# Reading the interface of a minibinder, side chain by side chain

The starting design is a helical minibinder of 88 residues, modelled against a CobQ/CobB/MinD/ParA nucleotide binding domain-containing protein from Lachnospiraceae.

Target sequence: MLRQLLRSKRTFVFLGESGSGKSEMSIFFAQKLLEYTGKTIWLIDMDQTKGMFRSRDWKNQIENERIQVCCGEHFMDMPLVPHGMVQKLENKDAIKILDVGGNEAGAVVLGQFSQWLNAEDCIVFYLINPYRNFSGSQDNILFFMDRIRNAGRIQNVHIISNPNLGKSTQEEDVINGQRMLEKMLSGTGYQIEALMIPNWVDEALFSNWKLPVYSFKPQIQFLSDG

Starting design: MSKKEKKFLKKHEKFIRKLLKKYAKQFKTEEDALDFLEQLKYIVLIEAFNEGLLTSKKFMKEFYKYIKKQEKIIIENFGSENFEEKFN

Folding the sequences together gives this model.
């Protein structure tokens, strides 16, 4: 999936409900893309209130020669979009990864930049954790996804499945959650583009699946002192 | 606030209240109800941006005041028999 997307995509946008894992996925994608490109990666955090990128230790653990973390600045009571956002979105030499929060900065991104978010070199992912109460039924999933997409004027979204119960997530939970989401999306025209699994779940269990499967390190483990 | 801002605010407070009432019995935890409210806030902020309202300090103050009121209702009433009736 990711190698093929890099043939035409330069901007990767992450949307989803609270608790869907957007920040975790944006970091994972930034790190994973290093395997497939020599380009600089700009990880753009639009979640200014409680994003993990606000910690200096987190930023230092993520940044390297090719991954640069860009954060919005807080001025007084107004959220800010990172300086030069249009220039960054139009830069063809860097990969842009946008973690769009559920706050004023995220609203600005979706409403202000729809022209660039709908461009041919941009792909918009919508993360779904089917175990979240509001993602746990077809009506709730479609309601939020369609409202966010339409309010932001986003023409297409690509579903990423993240069936996750936190630290207690087991292989059966992932399998059952994925099948729940497939059933919920049946007949909607939406297709699941990838499955995300915690790094303690055996990836080999999914080797016969046609869906791309990615193993990621959950943020609780990343932040844990041990 | 302007007539446009008041109309927008009234419309979307009604939208938020209606949905909170509709889904009140489906929330498994207080945190789920608060997360749902955050998603509704997010949708309204996108629509407010499209209407040019996010630069209005008066609108933003009144909107966030309404959101905090709904948060307080959730915190104080979650799990009660008439929880869905408390939203206004």
């Amino acid at each position: 999936m990711l190698r093929q997307l890099l043939r035409s995509k330069r901007t990767f946008v992450f949307l989803g409900e609270s608790g869907s894992g957007k920040s975790e996925m944006s970091i994972f994608f930034a790190q994973k893309l290093l395997e497939y490109t020599g380009k600089t990666i700009w990880l753009i955090d639009m979640d200014q209130t409680k994003g993990m990128f606000r910690s200096r230790d987190w930023k230092n653990q993520i940044e390297n020669e090719r991954i640069q973390v860009c954060c919005g600045e807080h001025f007084m009571d107004m959220p800010l979009v990172p300086h030069g956002m249009v220039q960054k979105l139009e830069n063809k030499d860097a990969i842009k990864i946008l973690d769009v929060g559920g706050n004023e900065a995220g609203a600005v991104v979706l409403g202000q930049f729809s022209q660039w978010l709908n461009a041919e070199d941009c792909i918009v992912f919508y993360l779904i954790n089917p175990y979240r109460n509001f993602s746990g039924s077809q009506d709730n999933i479609l309601f939020f996804m369609d409202r966010i997409r339409n309010a932001g004027r986003i023409q297409n979204v690509h579903i990423i499945s993240n069936p996750n119960l936190g630290k207690s997530t087991q292989e059966e939970d992932v399998i059952n959650g994925q099948r729940m989401l497939e059933k919920m999306l049946s007949g909607t025209g939406y297709q699941i583009e990838a499955l995300m699994i915690p790094n303690w779940v055996d990836e080999a269990l999914f080797s016969n699946w046609k869906l791309p499967v990615y193993s990621f390190k959950p943020q609780i483990q990343f932040l844990s002192d041990g | 606030m302007s007539k446009k801002e008041k109309k927008f605010l009234k419309k979307h407070e009604k939208f938020i209240r209606k949905l909170l009432k509709k889904y009140a019995k489906q929330f498994k935890t207080e945190e789920d109800a608060l997360d749902f409210l955050e998603q509704l806030k997010y949708i309204v902020l996108i629509e407010a941006f499209n209407e040019g309202l996010l630069t209005s300090k008066k609108f933003m103050k009144e909107f966030y005041k309404y959101i905090k009121k709904q948060e307080k209702i959730i915190i104080e009433n979650f799990g009660s028999e008439n929880f869905e009736e408390k939203f206004n």

The binder's helix 2 lies across the site. Near its start, Asp32 and Asp35 form salt bridges with target Arg132, and Phe36 meets an aromatic patch at target Phe134 and Phe144. Further along, binder Tyr42 and Ile46 cover a largely nonpolar surface that includes target Gly101, Gly102, Ala107 and Leu110. Helix 1 leans on target Phe143 and Arg147, while helix 3 reaches target Glu104.

All structures and effects here come from comparing computed models, and none is measured. Each mutant is built on and compared with the reference, the best design up to that point.

## The middle of helix 2

The first mutant combines Asp35Gln and Gln39Ala. Asp35 pairs with target Arg132, and Gln39 rests against target Glu17 and Phe144. It ranks far worse, so the starting design remains the reference. The binder can no longer be placed reliably. Loss of the charge pair is a plausible cause, but either substitution could be responsible.

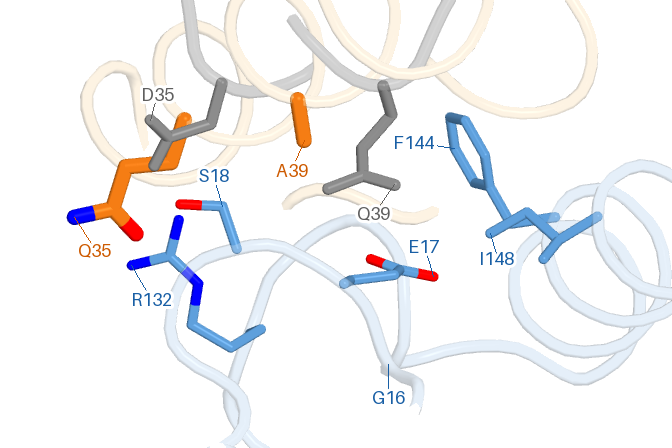
Asp35Gln and Gln39Ala overlaid on the earlier pose, with old side chains gray, new ones orange and target residues, including Glu17, Arg132 and Phe144, blue. In every panel, a dashed line is a polar contact in that particular model; the discussion ignores those that don't recur across predictions.

Gln39Gly alone removes the side chain lying against target Glu17 and Phe144. Predicted binding is greatly improved, and this mutant becomes the reference. Gly39 only grazes Phe144, and binder Lys28 leaves target Asn133. Glycine usually destabilizes a helix, so the gain suggests that glutamine crowds this spot. The alanine mutant may have suffered from its remaining methyl group or from losing Asp35.

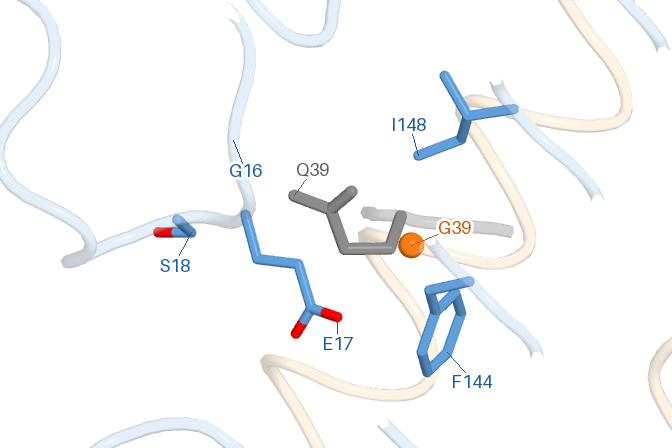
Gln39Gly beside target Glu17, Ser18 and Phe144.

Ile43Asp puts a carboxylate where isoleucine contacts target Phe143, Phe144 and Arg147. The predicted effect is strongly negative, and Ile43 stays. No dependable binding geometry emerges. Burying a charge against aromatic rings probably costs more than the nearby arginine can repay.

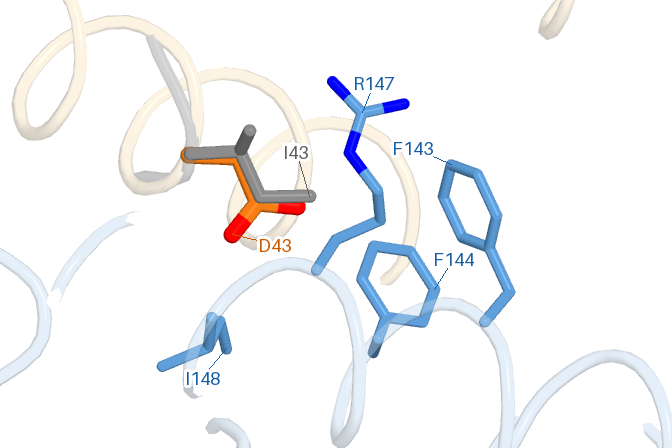
Ile43Asp overlaid on the earlier pose, near target Phe143, Phe144 and Arg147.

Asp35Thr and Leu54Met replace a salt-bridge partner of target Arg132 and a loop residue touching target Leu80. The pair is predicted to weaken binding sharply and is dropped. The binder's placement is again uncertain. Both mutants lacking Asp35 fare badly, which points toward its charge, although neither isolates it.

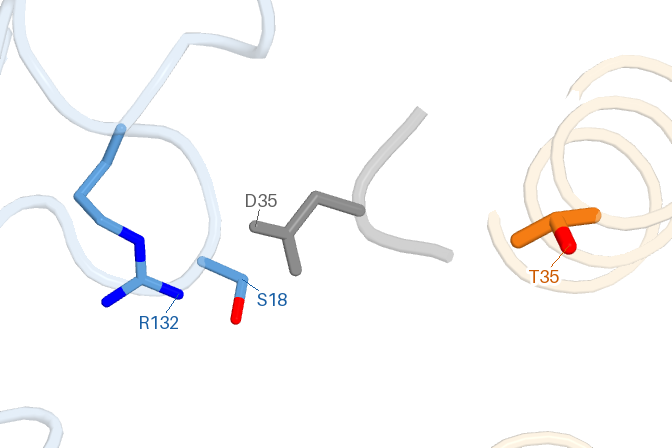
Asp35Thr overlaid on the earlier pose, near target Ser18 and Arg132.

## The aromatic patch and the flanking helices

Phe27Trp enlarges a ring that sits on target Phe134, while Phe36Leu removes one that meets both Phe134 and Phe144. This mutant ranks worse and is set aside. Leu36 keeps both partners, but Trp27 loses Phe134 and merely brushes target Asn133. Tryptophan may fit the loop poorly, or leucine may cover the patch less fully.

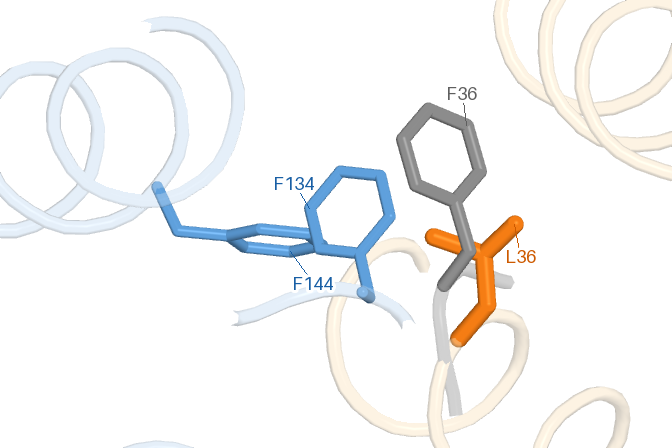
Phe36Leu with target Phe134 and Phe144.

Tyr23Thr comes with Tyr64Arg. Tyr23 lightly touches target Asn140, and Tyr64 both lies against and hydrogen-bonds to target Glu104. Predicted binding is reduced, so both tyrosines stay. Arg64 forms a salt bridge with Glu104, and Thr23 has no lasting contact. An exposed charge pair competes with water and may not make up for the missing rings.

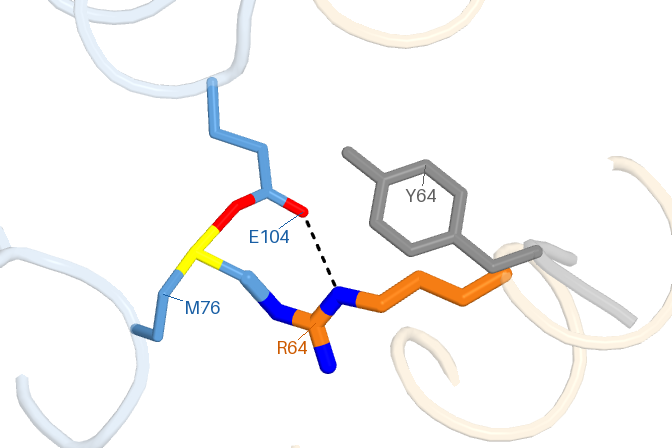
Tyr64Arg with target Met76 and Glu104.

Tyr23Val and Leu40Val alter the tyrosine near target Asn140 and a leucine seated on target Phe143 and Phe144. Together they are predicted to diminish binding greatly, and neither is kept. Val23 reaches target Phe134, but Val40 retains only Phe144, and binder Phe15 loses target Arg147. Valine is short and branches close to the backbone, which may compromise both the packing and the helices.

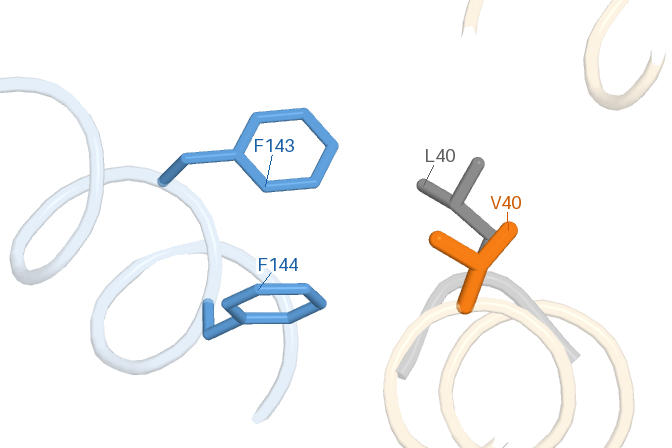
Leu40Val with target Phe143 and Phe144.

Leu19Tyr is paired with Tyr42Phe. Leu19 contacts target Phe143, while Tyr42 covers the surface around target Gly102 and Gly106 and hydrogen-bonds to the backbone of Gly101. The mutant ranks better and becomes the reference. Tyr19 keeps Phe143 and adds a hydrogen bond to target Arg147, which parts from binder Phe15 and Glu47. Phe42 preserves most of the old packing without the hydroxyl. The gain could reflect the new bond, a less polar ring on a nonpolar surface, or both.

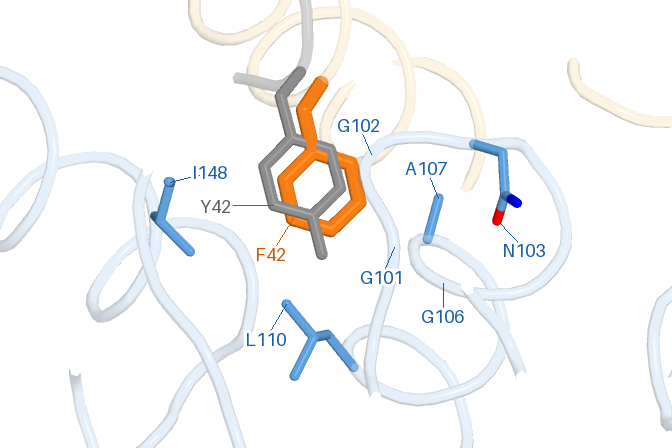
Tyr42Phe among target Gly101, Gly102, Gly106, Ala107 and Leu110.

## Along helix 2 to the following loop

Phe49Ala removes a ring from target Val108, Gly111 and Gln112, and Asn50Gln lengthens a residue that hydrogen-bonds to target Arg153 and the Ala151 backbone. Predicted binding is essentially unchanged, and the reference stands. The Ala49 backbone bonds to Gln112, while Gln50 keeps Ala151 and touches Gly111 but loses Arg153. The large ring appears dispensable, though opposing effects could be cancelling.

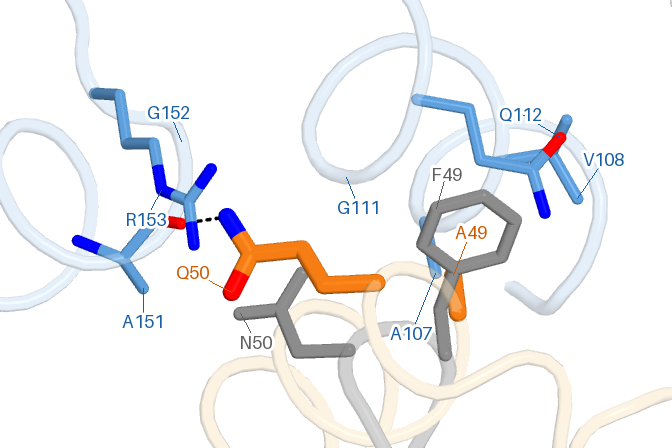
Phe49Ala and Asn50Gln near target Gly111, Gln112, Ala151 and Arg153.

Phe36Gly deletes the ring nestled among target Phe134, Phe143 and Phe144. The predicted effect is negative, and Phe36 is retained. Gly36 hardly reaches Phe144, and target Arg147 trades binder Tyr19 for Phe15 and Glu47. Unlike position 39, this site seems to need a side chain to fill it.

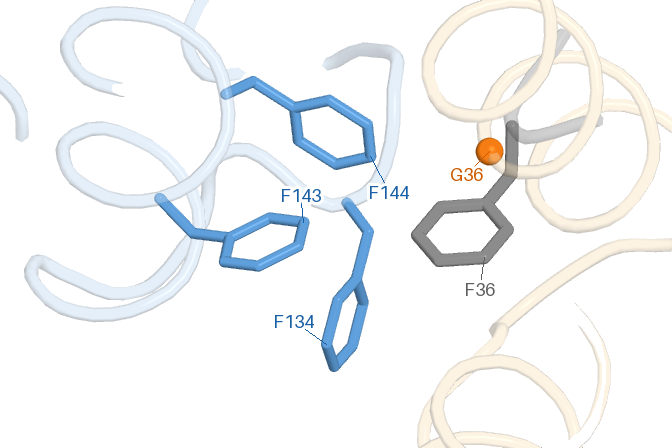
Phe36Gly with target Phe134, Phe143 and Phe144.

Asp35Tyr and Phe42Ser change the aspartate that engages target Ser18 and Arg132 and the ring over the target's glycine-rich surface. The mutant ranks far worse and is discarded. Its position on the target is too uncertain for contacts to be read. Losing a charge pair and losing nonpolar cover are both plausible causes.

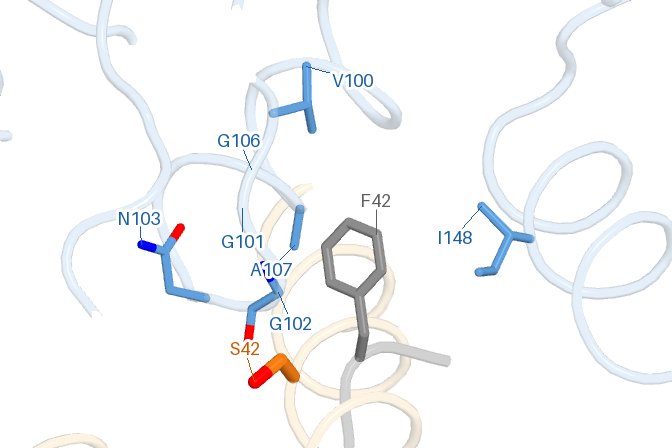
Phe42Ser overlaid on the earlier pose, near target Gly101, Gly102, Gly106 and Ile148.

Phe49Ala now appears with Thr55Lys. Phe49 lies on target Val108, Gly111 and Gln112, and Thr55 touches target Leu80. This combination is predicted to boost binding and becomes the reference. The Ala49 backbone again bonds to Gln112, while Lys55 finds no stable partner. Elsewhere, contacts shift both ways: binder Phe15 regains target Arg147, for example, and binder Phe27 loses target Phe134. Compared with the earlier Phe49Ala mutant, either adding Lys55 or keeping Asn50 could matter, and the contacts do not settle which.

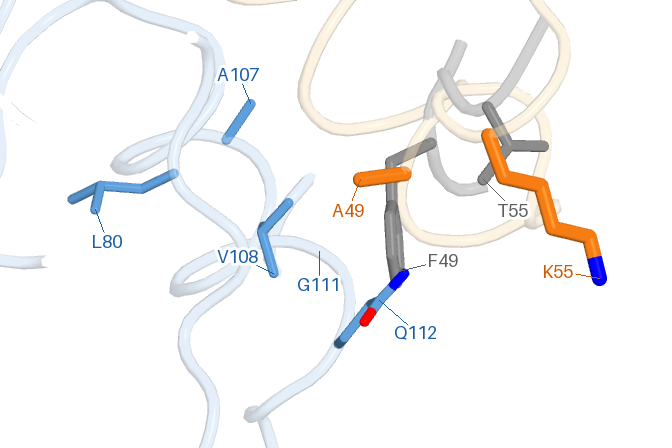
Phe49Ala and Thr55Lys with target Leu80, Val108, Gly111 and Gln112.

## The glycine-rich surface and the rim

Leu45Asp adds a charge where leucine skims target Asn103, Glu104 and Ala107, and Ile46Trp enlarges a residue fitted against target Ala107, Leu110 and Ala151. Predicted binding is greatly reduced, and neither is carried forward. No reliable arrangement of the complex is found. Aspartate may repel Glu104, and tryptophan may be too bulky for the space.

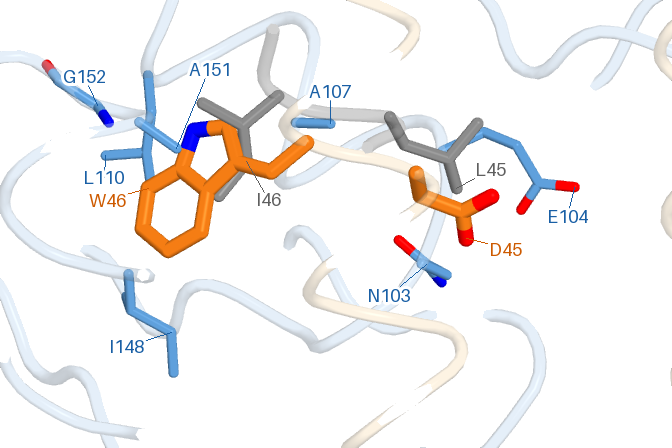
Leu45Asp and Ile46Trp near target Glu104, Ala107, Leu110 and Ala151.

Tyr23Phe is combined with Asn50Gln. In this reference, Tyr23 contacts target Phe134 and Phe143 and hydrogen-bonds to Asp139, while Asn50 touches target Gly111 and bonds to Arg153. The mutant ranks worse and is dropped. Phe23 keeps the packing but cannot bond to Asp139, and Gln50 exchanges Arg153 for the target's Ala151 backbone. Either lost hydrogen bond could account for the decline.

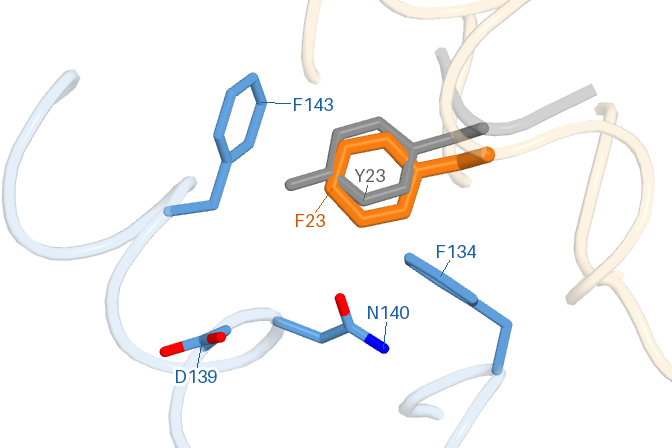
Tyr23Phe with target Phe134, Asp139, Asn140 and Phe143.

Phe42Leu and Lys86Leu replace the ring spanning target Gly101, Gly102, Gly106, Ala107 and Leu110, and a lysine with no regular target contact. The predicted effect is about neutral, so the reference holds. Leu42 touches only Gly102, and Leu86 stays off the interface. The thinner contacts do not explain the tie, but a sizeable nonpolar side chain may suffice at position 42.

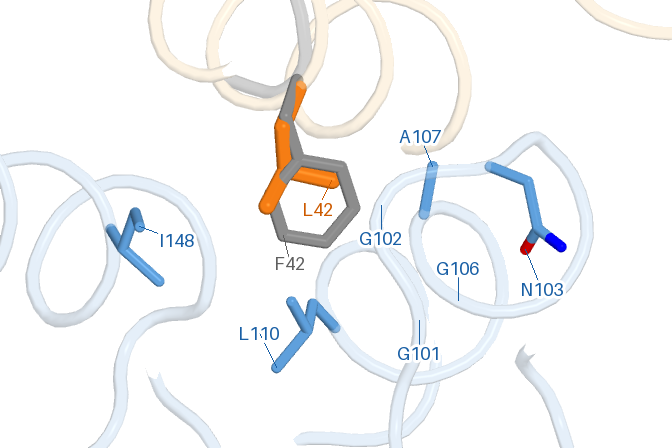
Phe42Leu among target Gly101, Gly102, Gly106, Ala107 and Leu110.

Ala49Ser adds a hydroxyl to a residue whose backbone bonds to target Gln112. It ranks about level with the reference, and alanine stays. Ser49 hydrogen-bonds to Gln112 and to the target's Ala107 backbone. These bonds may simply replace ones that the same groups make with water.

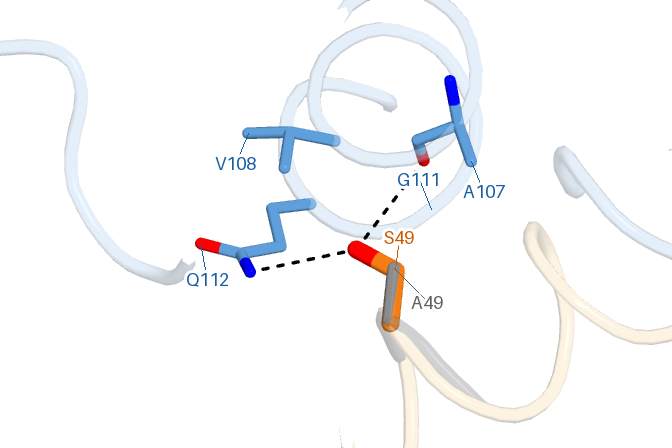
Ala49Ser with target Ala107, Val108, Gly111 and Gln112.

Leu40Phe and Leu45Tyr put rings in place of one leucine on target Phe143 and another that brushes target Asn103, Glu104 and Ala107. They are predicted to weaken binding, and both leucines remain. Phe40 gains no new partner. Tyr45 settles against Glu104, while binder Tyr64 loses its hold there. The tyrosines may compete for that glutamate, although Phe40 could also contribute.

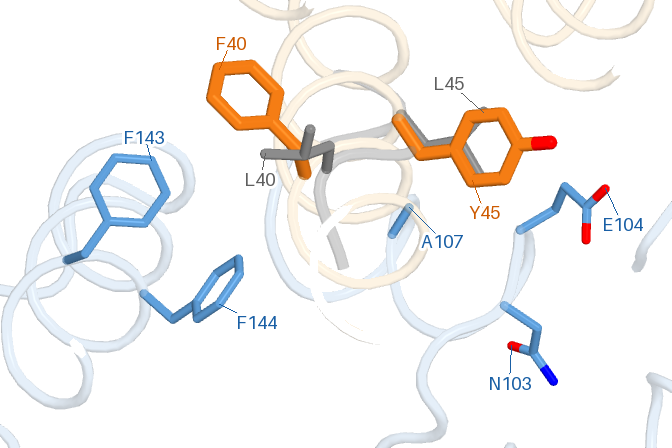
Leu40Phe and Leu45Tyr with target Glu104, Ala107, Phe143 and Phe144.

## The interface as a whole

The best design carries Leu19Tyr, Gln39Gly, Tyr42Phe, Phe49Ala and Thr55Lys. It ranks far better than the start, and its interface is predicted with confidence.

Final design: MSKKEKKFLKKHEKFIRKYLKKYAKQFKTEEDALDFLEGLKFIVLIEAANEGLLKSKKFMKEFYKYIKKQEKIIIENFGSENFEEKFN

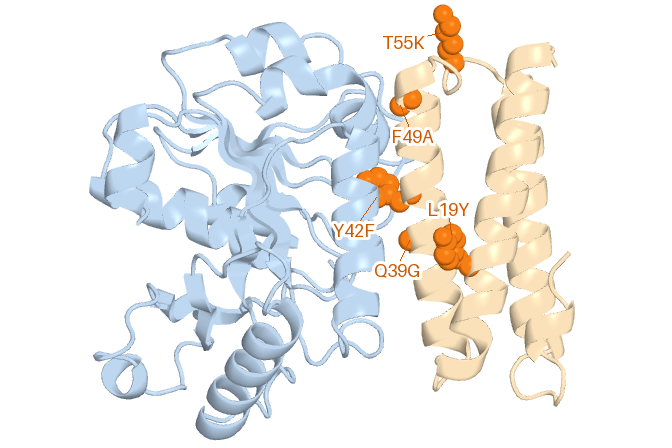
The final complex, with the target pale blue, the binder pale orange and side chains that differ from the start shown as orange spheres.

The predictions favor a helix 2 that presents a close-fitting nonpolar face. Single substitutions give the clearest evidence: glycine over glutamine at binder position 39, and the hydrophobic Phe36 and Ile43 against the target's aromatic patch. Paired substitutions suggest keeping leucine at 40 and 45, isoleucine at 46, and phenylalanine or leucine at 42. A small side chain is enough at 49.

Around that core, and again on paired evidence, the predictions favor specific polar partners: binder Asp35 for target Arg132, Asn50 for target Arg153, and tyrosines at 19, 23 and 64 for target Arg147, Asp139 and Glu104, respectively. They argue against placing an acid in the nonpolar face or emptying position 36 and, less certainly, against removing the charge at 35 or adding bulky rings at 40, 45 and 46.